The patch of the target that this nanobody covers mixes greasy strand residues (leucines, a valine, a proline) with glycine-rich loops, where backbone is exposed, and several acidic side chains. The target is a ThiS family protein from Acidilobus, possibly one domain of a longer sequence; proteins of this family are best known as small sulfur carriers in thiamine synthesis. Structures and binding changes on this page alike came from computational models; none of them was measured.

Target, ThiS family protein: MGKVKVKFLGYIADLAGASEAEVDVEGEARVEDIAPVIRKLRRSDYVLLVDGKGAEPNTPVRPGSVVVILPETGGG

Starting nanobody: QVQLQESGGGLVQAGGSLRLSCKASGITVSTYLMTWYRQAPGKERELVALITRRGYTDTVDSVKGRFTISRDNVQNTVYLEMNNLKPEDTAVYYCNALSTSSHVNYWGQGTQVTVSS

A model of the two together, with the target as the first chain:
Amino acid sequence: MGKVKVKFLGYIADLAGASEAEVDVEGEARVEDIAPVIRKLRRSDYVLLVDGKGAEPNTPVRPGSVVVILPETGGG
Amino acid sequence: QVQLQESGGGLVQAGGSLRLSCKASGITVSTYLMTWYRQAPGKERELVALITRRGYTDTVDSVKGRFTISRDNVQNTVYLEMNNLKPEDTAVYYCNALSTSSHVNYWGQGTQVTVSS
């Protein structure tokens, strides 16, 4: 067991209620399970990164990884 | 063949400014997630700033208000404007292009920024 760090950028931080979270994971988990806020969003409205690599909601992540979730649409 | 070429690094006094450029060939920067990373000696590479395909921009807290990312689609270039530089900003700065559909990453070779006190 170990931790996955999740960073929420832009308005997604407001939806998640925090700009960061640490989630305990045994073995591996899916991004969408550790960051359920993305279930409230259309897939086209956000980008997922796992350790700097592009990811999908069902991408497995392991302890020690950093997940970043960011909006596609900027203020403008 | 895809290439990202960073330029604009150098030695600067604390409080100074630099503008980094990442000129791309073989891809169109407006169709990629474009990110600046940096790596200081003895530290892990860290995200600094990003601009998405649809124009969302963000910077990490440690540089917020000092660094600005922008994109020039005509020049196919991404910029990092760095103001009020501090010694802790000393690092090699890397440009990254990510296809959010195929998850392919492209990296530049980096440009050194050194901020003296």
């Amino acid at each position: 067991m170990g931790k996955v760090k999740v960073k929420f950028l832009g308005y997604i931080a407001d939806l998640a209620g925090a700009s960061e979270a640490e989630v305990d994971v045994e073995g591996e988990a899916r991004v969408e399970d550790i960051a359920p806020v993305i279930r409230k969003l259309r897939r086209s409205d956000y980008v997922l990164l796992v350790d700097g690599k592009g990811a999908e909601p069902n991408t497995p992540v392991r302890p020690g990884s950093v997940v970043v979730i960011l909006p596609e649409t900027g203020g403008g | 063949q895809v290439q990202l070429q960073e330029s604009g690094g150098g030695l600067v006094q604390a409080g100074g400014s630099l503008r980094l450029s990442c000129k791309a060939s073989g891809i169109t920067v407006s169709t990629y997630l474009m990110t600046w990373y940096r790596q200081a000696p003895g530290k892990e590479r860290e995200l600094v700033a990003l601009i998405t395909r649809r124009g969302y921009t963000d910077t990490v807290d440690s540089v917020k208000g000092r660094f600005t990312i922008s994109r020039d689609n005509v020049q196919n270039t991404v910029y990092l404007e760095m103001n009020n530089l501090k010694p802790e900003d000393t690092a090699v700065y890397y440009c990254n292009a990510l296809s959010t559909s195929s998850h392919v990453n492209y990296w530049g070779q980096g440009t050194q920024v050194t901020v003296s006190s």

Residues are numbered sequentially along each chain as shown. In the starting model, the binder's CDR2 did much of the work. Its Arg53 formed a salt bridge with target Glu72, and Thr52 hydrogen-bonded to that residue's backbone. Arg54 reached Ser44 and Asp45, while Tyr56 lay across Gly10, Leu70, Pro71, Thr73 and Gly74. Leu50 packed against Leu70. From CDR1, Leu33 met Leu49. In CDR3, Leu98 touched Gly54, Thr100 covered Val47, and His103 held the loop from Gly54 to Glu56.

Each trial below changed the incumbent, the best design up to that point.

## Trial 1: L33I

With L33I introduced, the predicted affinity of the binder for the target fell sharply, so the incumbent stayed. Leu33, in CDR1, had packed on target Leu49. The model could not place the isoleucine variant reliably, so its new contacts are unknown. Both side chains are greasy and equal in atom count, but they branch differently; the swap probably failed on shape rather than polarity.

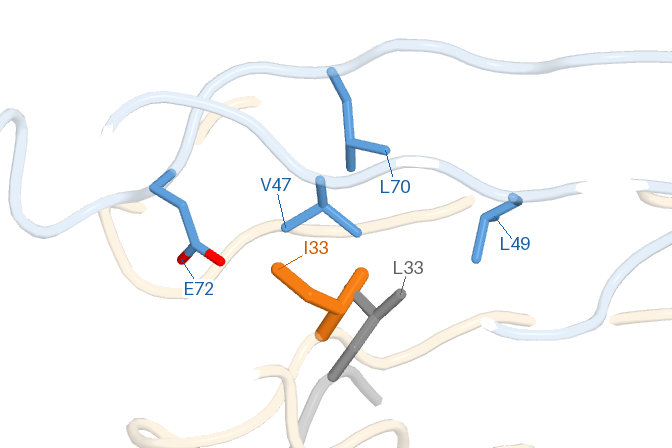
L33I in close-up, with the old side chain in gray, the new one in orange and target residues, including Leu49 and Leu70, in blue. Each close-up shows one of several predicted models, with close polar atoms joined by dashes; the discussion ignores those that don't recur across predictions.

## Trial 2: T52S

Against the incumbent, T52S was predicted to leave the binder essentially unchanged, and it was not carried forward. Thr52, in CDR2, had packed on target Glu72 and hydrogen-bonded to its backbone through its side chain. Ser52 was modelled only grazing Pro71 and Thr73. Serine keeps the hydroxyl but loses a methyl group. The contacts alone would have suggested a loss, and they do not explain the level result.

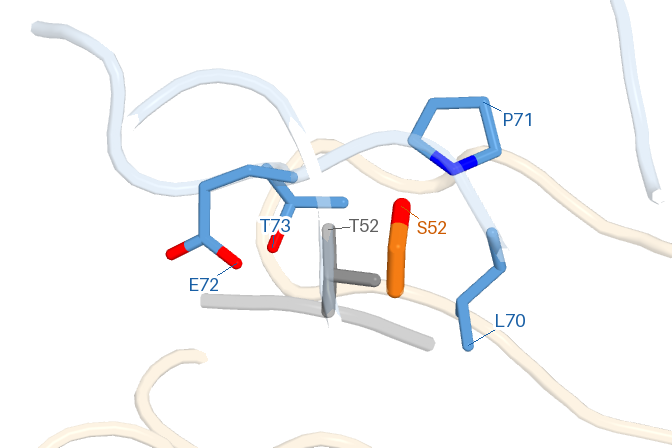
T52S in close-up, beside target residues Pro71, Glu72 and Thr73.

## Trial 3: Y56G/N105F

Predicted binding to the target, given Y56G/N105F, dropped a long way, and the incumbent was kept. Tyr56, in CDR2, had packed broadly on the target and hydrogen-bonded to the backbone of Gly10. Asn105, in CDR3, had made only slight contact with Gly52 and Lys53. No trustworthy arrangement emerged for the double variant. One swap removed a large side chain and the other added one, so this trial could not say which did the damage.

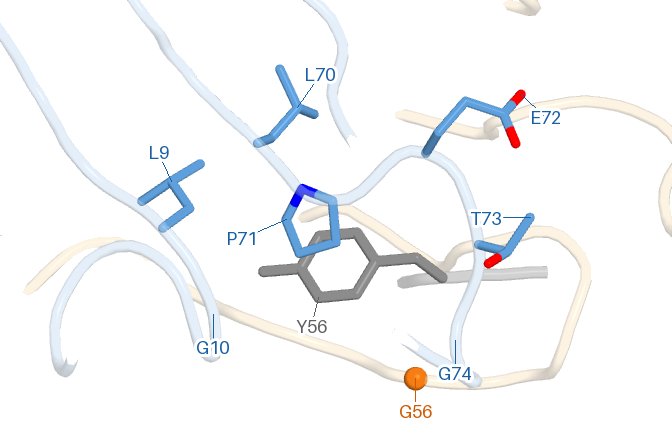
The Y56G swap from trial 3, with target residues Gly10, Leu70, Pro71 and Thr73.

## Trial 4: R54N

Checked in silico, R54N looked like a binder downgrade, and the incumbent stood. Arg54, in CDR2, had formed a salt bridge with target Asp45, hydrogen-bonded to the backbone of Ser44, and packed on Glu72 and Thr73. The position of Asn54 was not predicted with confidence. Asparagine is shorter and uncharged, so it could not replace the salt bridge, which likely accounts for part of the loss.

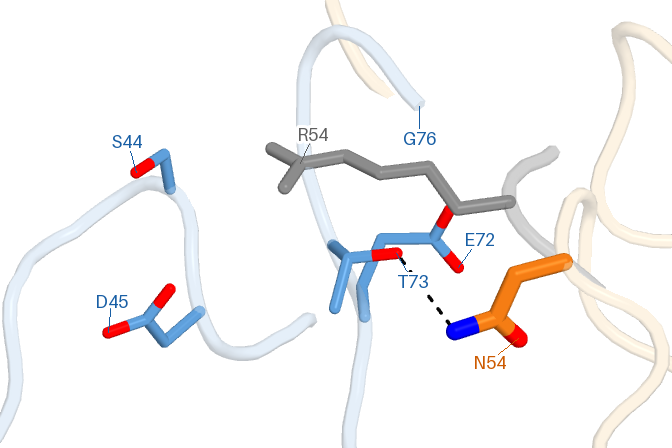
R54N in close-up, near target residues Ser44, Asp45, Glu72 and Thr73.

## Trial 5: H103L

With H103L introduced, the predicted affinity for the target fell, and the swap was dropped. His103, in CDR3, had packed along Gly54, Ala55 and Glu56, and its side chain had hydrogen-bonded to both the Gly54 backbone and Glu56. The leucine version had no dependable modelled pose. Leucine can pack but cannot hydrogen-bond through its side chain, so the lost polar contacts are a plausible reason.

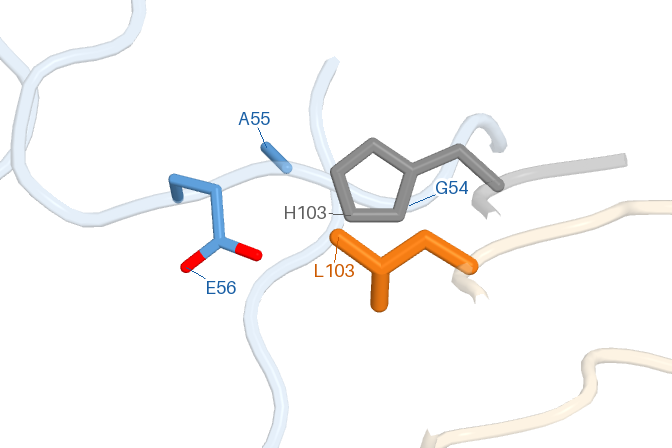
H103L in close-up, with target residues Gly54, Ala55 and Glu56.

## Trial 6: G55N

Against the incumbent, G55N was predicted to leave a better binder, and it became the new incumbent. Gly55, in CDR2, had only skimmed target Glu72 and Gly74. Asn55 touched the same two residues lightly, plus Thr73. The clearer change was next door: the backbone of Arg53 gained a hydrogen bond to Glu72. That extra bond may explain the gain better than the new side chain's own slight contacts.

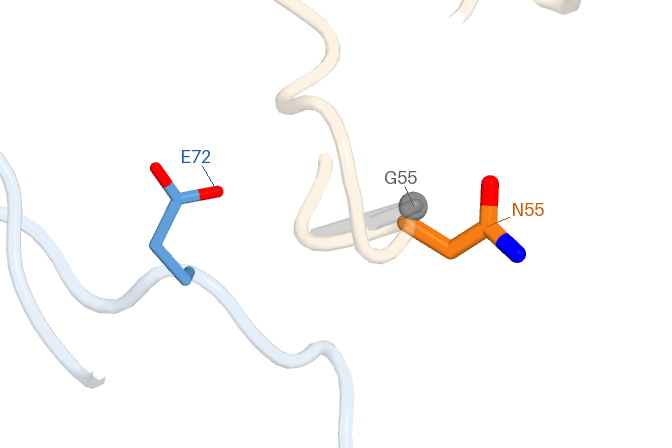
G55N in close-up, with target residue Glu72.

## Trial 7: Y56G

Predicted binding to the target, given Y56G, dropped heavily, leaving the Asn55 design as incumbent. In that design Tyr56 packed on target Leu9, Gly10, Leu70, Pro71, Thr73 and Gly74. It also hydrogen-bonded to Gly10's backbone, and its own backbone bonded to that of Glu72. The glycine variant could not be posed reliably. Glycine has no side chain to fill this area, which is the likely problem. Tested alone here, the swap was enough to cause a large predicted loss.

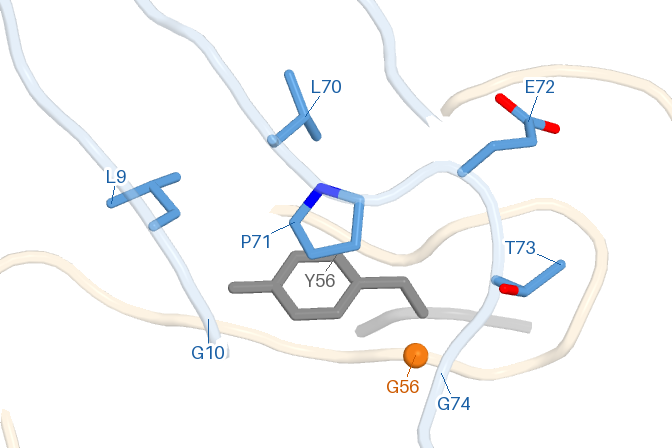
Y56G from trial 7, with target residues Leu9, Gly10, Leu70 and Pro71.

## Trial 8: Y56Q

Checked in silico, Y56Q looked like a severe downgrade, and the incumbent did not change. The same broad Tyr56 contact with the target, from Leu9 to Gly74, was at stake. Gln56 had no confidently modelled position, so whether it made any replacement contacts is unknown. Glutamine can hydrogen-bond but has no aromatic ring, which suggests that polarity could not make up for the lost ring.

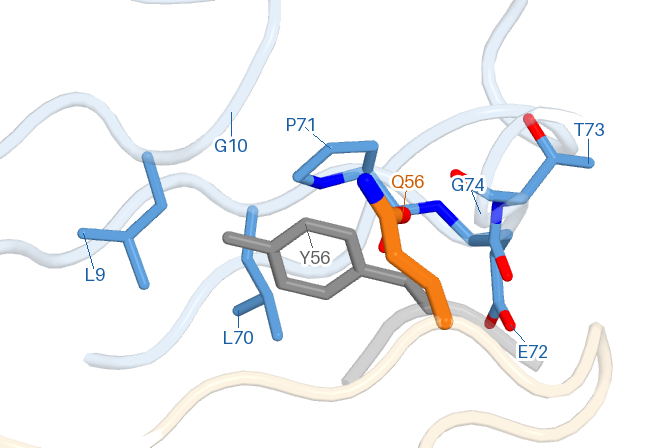
Y56Q laid onto the earlier design's pose, with target residues Gly10, Leu70, Pro71 and Thr73.

## Trial 9: Y56T

With Y56T introduced, the predicted affinity for the target fell by a large margin, and Tyr56 was retained. Threonine keeps a hydroxyl group but is far smaller than tyrosine. The model gave no firm placement for Thr56 against the surface around target Leu70 and Pro71. The likely reason is lost coverage: so small a side chain could not span what the ring had covered.

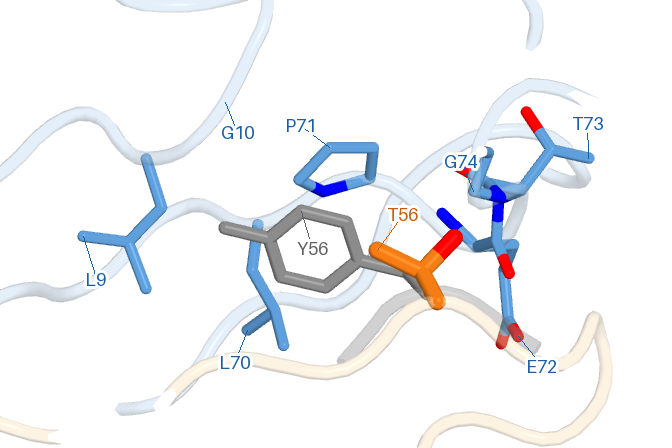
Y56T laid onto the earlier design's pose, with target residues Leu9, Leu70, Pro71 and Gly74.

## Trial 10: L98N

Against the incumbent, L98N was predicted to leave a poorer binder, so it went no further. Leu98, in CDR3, had packed on target Gly54. Asn98 instead hydrogen-bonded to the backbone of Gly52. Meanwhile His103 lost its packing on Gly54 and Ala55 and its hydrogen bond to Glu56. One new polar contact probably did not repay the packing and the His103 contacts that went missing.

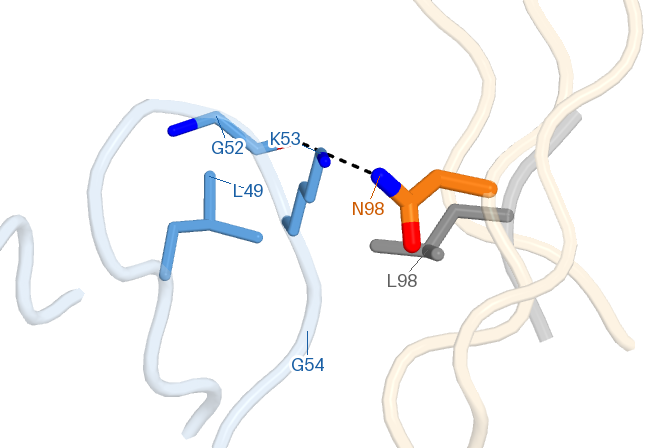
L98N in close-up, with target residues Leu49, Gly52, Lys53 and Gly54.

## Trial 11: T52S/T100V

Predicted binding to the target, given T52S/T100V, rose, and both swaps were carried forward with Asn55. This time Ser52, in CDR2, kept the threonine's packing on target Glu72 and its hydrogen bond to that residue's backbone. In CDR3, Val100 packed on Val47 as Thr100 had. Valine is greasier than threonine, which may suit a valine neighbor. T52S alone had been level in an earlier background, but T100V was never tested alone, so the credit stays shared.

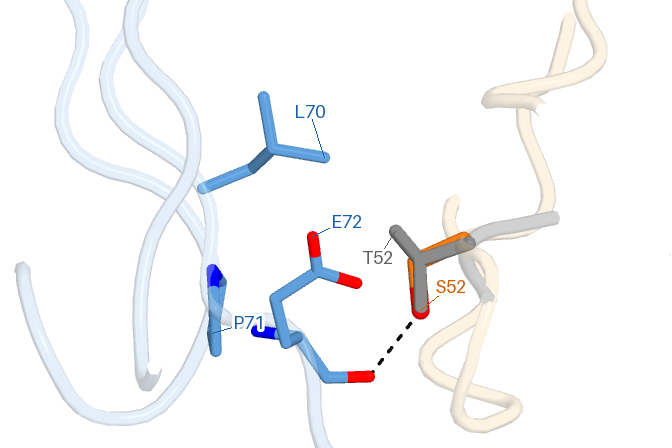
The T52S swap from trial 11, with target residues Leu70, Pro71 and Glu72.

## Trial 12: Y56W

Checked in silico, Y56W looked like a major downgrade, and the incumbent kept its tyrosine. Tyr56 was by now also packing on target Glu72, on top of its contacts from Leu9 to Gly74. Tryptophan is aromatic too, but larger, and its modelled pose was not reliable. An aromatic ring was therefore not sufficient by itself; the extra bulk may have fitted poorly.

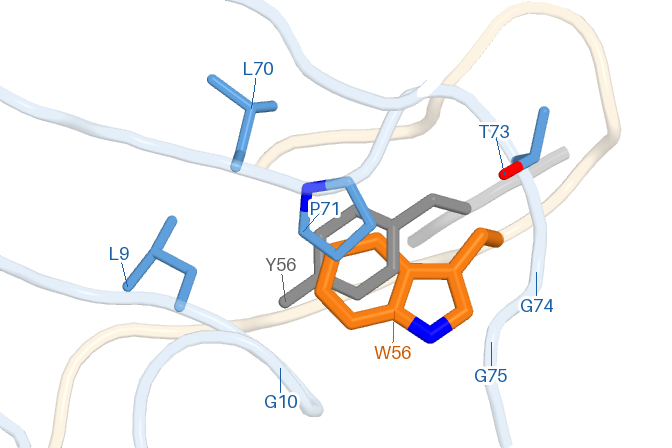
Y56W in close-up, with target residues Leu9, Gly10, Leu70 and Pro71.

## Trial 13: R54G/H103N

With R54G/H103N introduced, the predicted affinity for the target fell greatly, and neither swap was kept. Gly54, in CDR2, formed a backbone-to-backbone hydrogen bond with target Glu72 but lost Arg54's contacts with Ser44 and Asp45. In CDR3, Asn103 kept the bond to Gly54's backbone and some packing there, but lost Ala55 and Glu56. The backbones of Arg53 and Tyr56 also lost their hydrogen bonds to Glu72. Losing a charged side chain probably hurt, though the two swaps cannot be separated.

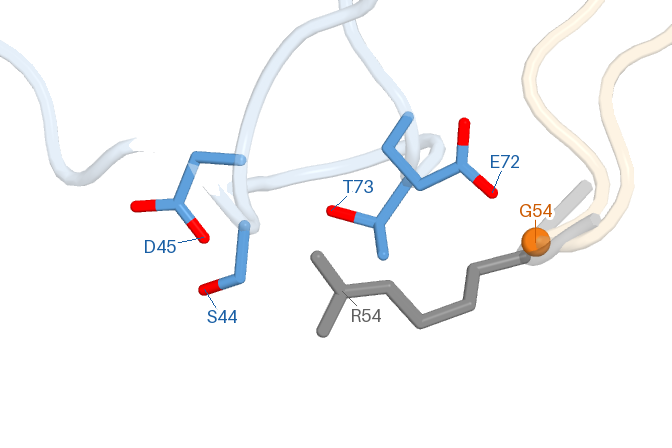
The R54G swap from trial 13, with target residues Ser44, Asp45, Glu72 and Thr73.

## Trial 14: L98P/N105S

Against the incumbent, L98P/N105S was predicted to leave a much poorer binder, and it was set aside. Both positions lie in CDR3, and both gained contacts: Pro98 packed on target Leu49 and Lys53, and Ser105 hydrogen-bonded to Gly52's backbone. Elsewhere, Arg54 lost its salt bridge with Asp45, Tyr56 its backbone bond with Glu72, and Val100 its packing on Val47. These wider losses probably outweighed the local gains, but the trial does not show which swap caused them.

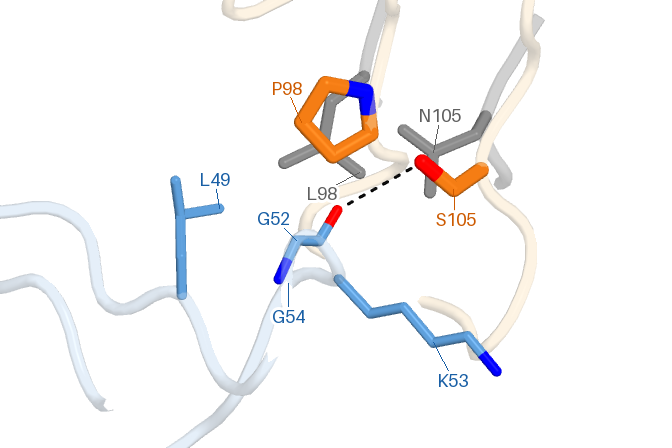
L98P/N105S in close-up, with target residues Leu49, Gly52, Lys53 and Gly54.

## Trial 15: H103S

Predicted binding to the target, given H103S, dropped far below the incumbent's, so His103 stayed. The histidine had packed on target Gly54, Ala55 and Glu56 while hydrogen-bonding to Gly54's backbone and to Glu56. Ser103 could not be placed with confidence. Serine is polar but much smaller, so hydrogen-bonding ability without the histidine's size was probably not enough.

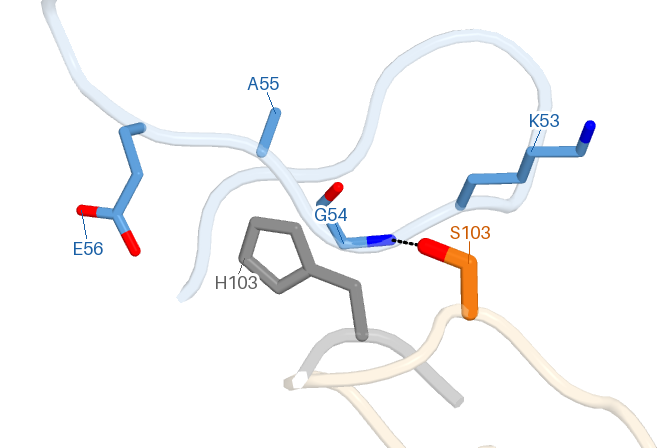
H103S in close-up, with target residues Lys53, Gly54, Ala55 and Glu56.

## Trial 16: R53N

Checked in silico, R53N looked like a steep downgrade, and the incumbent held. Arg53, in CDR2, had engaged target Glu72 twice, with a salt bridge from its side chain and a hydrogen bond from its backbone. The asparagine variant gave no settled picture of the interface. Asparagine carries no charge, so losing the salt bridge to an acidic residue is the likeliest reason.

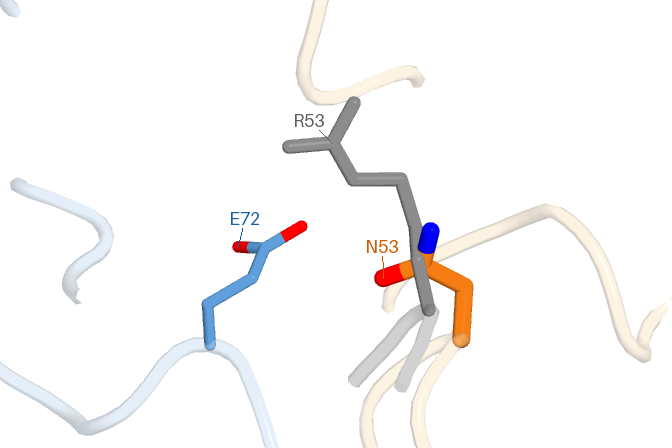
R53N in close-up, with target residue Glu72.

## Trial 17: Y56I

With Y56I introduced, the predicted affinity for the target fell steeply, and the swap was not retained. Isoleucine is greasy, as are target Leu9, Leu70 and Pro71 beneath position 56, but it is smaller than tyrosine and has no ring. Its contacts could not be read from a dependable pose. Greasiness without a flat aromatic ring was apparently a poor substitute.

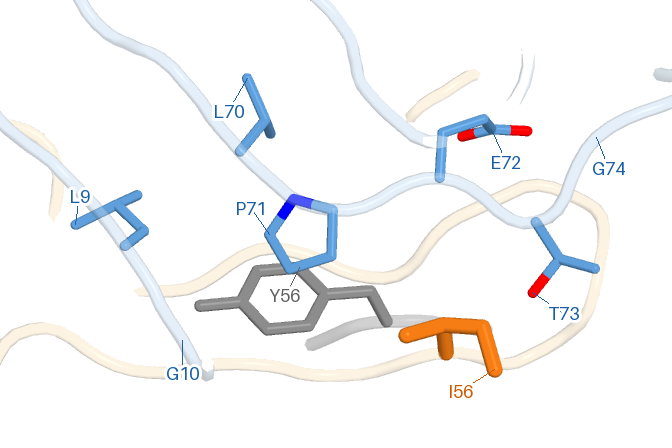
Y56I in close-up, with target residues Leu9, Leu70, Pro71 and Glu72.

## Trial 18: Y56F

Against the incumbent, Y56F was predicted to leave a better binder, and it was carried forward alongside Asn55, Ser52 and Val100. Phe56 gave up the side-chain hydrogen bond to target Gly10's backbone and the packing on Glu72. It kept its packing on Leu9, Gly10, Leu70, Pro71, Thr73 and Gly74, as well as the backbone bond with Glu72. Asp58, also in CDR2, newly packed on Leu9. Phenylalanine keeps the ring without the polar hydroxyl, which may suit this largely greasy patch.

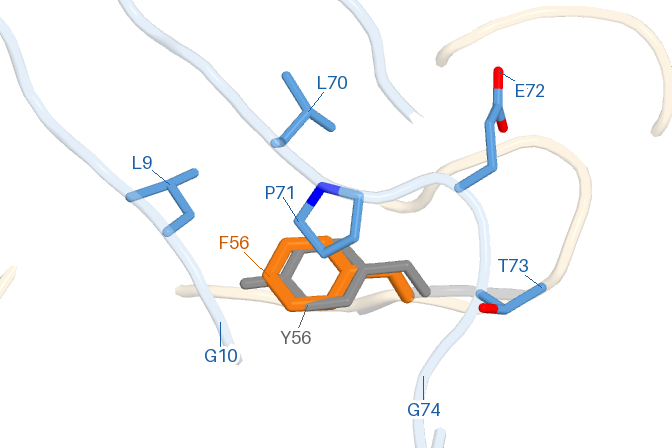
Y56F in close-up, with target residues Leu9, Gly10, Leu70 and Pro71.

## Trial 19: F56G/H103N

Predicted binding to the target, given F56G/H103N, dropped drastically, and the incumbent was unchanged. Phe56 had supplied the broad CDR2 packing, and His103 the CDR3 contacts with target Gly54, Ala55 and Glu56. Neither replacement had a reliable modelled position. Glycine removed the ring entirely, which probably contributed, but this pair does not reveal how much of the loss came from H103N.

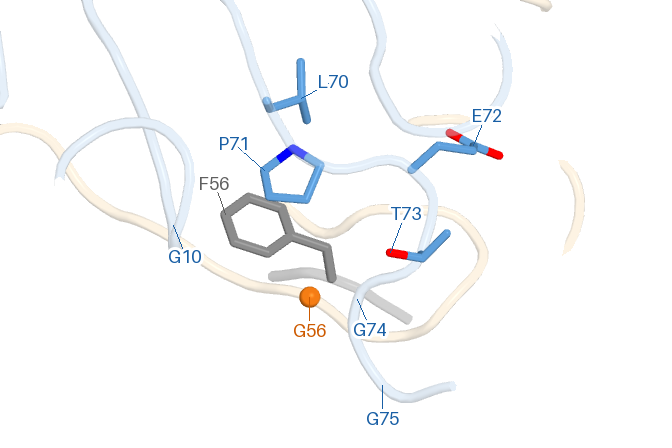
The F56G swap from trial 19, with target residues Gly10, Leu70, Pro71 and Thr73.

## The final design

The overall best was the design from trial 18, which carried T52S, G55N, Y56F and T100V. Its predicted binding was far better than the starting nanobody's, and its modelled interface was confident. The CDR2 and CDR3 contacts described above largely persisted, although the salt bridge between Arg54 and target Asp45 was absent from the final model.

Final nanobody: QVQLQESGGGLVQAGGSLRLSCKASGITVSTYLMTWYRQAPGKERELVALISRRNFTDTVDSVKGRFTISRDNVQNTVYLEMNNLKPEDTAVYYCNALSVSSHVNYWGQGTQVTVSS

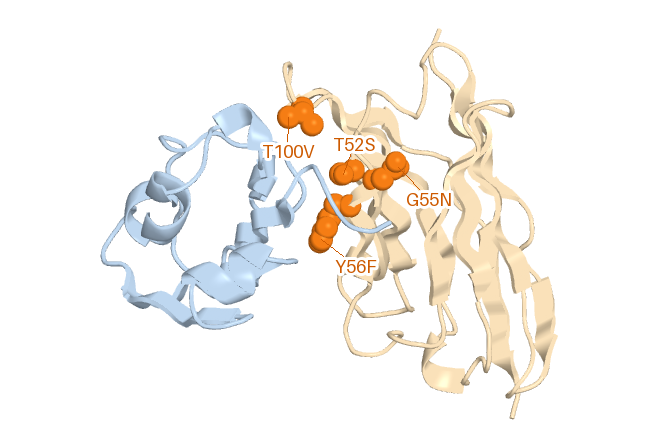
The whole final complex, with the target in pale blue, the binder in pale orange and the side chains that differ from the start as orange spheres.

## What this target wants from a binder

The predictions favored a phenylalanine at binder position 56, over target Leu9, Gly10, Leu70 and Pro71. Tyrosine served there, but phenylalanine scored better. Glycine, threonine, glutamine, isoleucine and tryptophan were all far worse, so the position seems to want a single aromatic ring of about that size.

Around target Glu72, the predictions favored keeping Arg53, whose positive charge answers the acid. Arg54 also appeared worth keeping: asparagine was worse there, and glycine was far worse, though only when paired with H103N. Asn55 helped, perhaps by way of Arg53's backbone. Ser52 was tolerated, and it was part of an improved pair.

In CDR3, position 103 favored histidine, which combines size with hydrogen bonding. Leucine was worse and serine far worse, while asparagine was tried only in losing pairs. Leu98 was better left greasy than changed to asparagine; proline there failed too, but only alongside N105S. Val100 against target Val47 looked favorable, with its share of the credit unproven. In CDR1, Leu33 opposite target Leu49 did not tolerate even isoleucine.

The predictions therefore advise against shrinking the side chain at 56 or 103, removing the charge at 53, or trading the packing at 98 for a lone polar contact. A new local contact was no guarantee of a gain when contacts elsewhere were lost.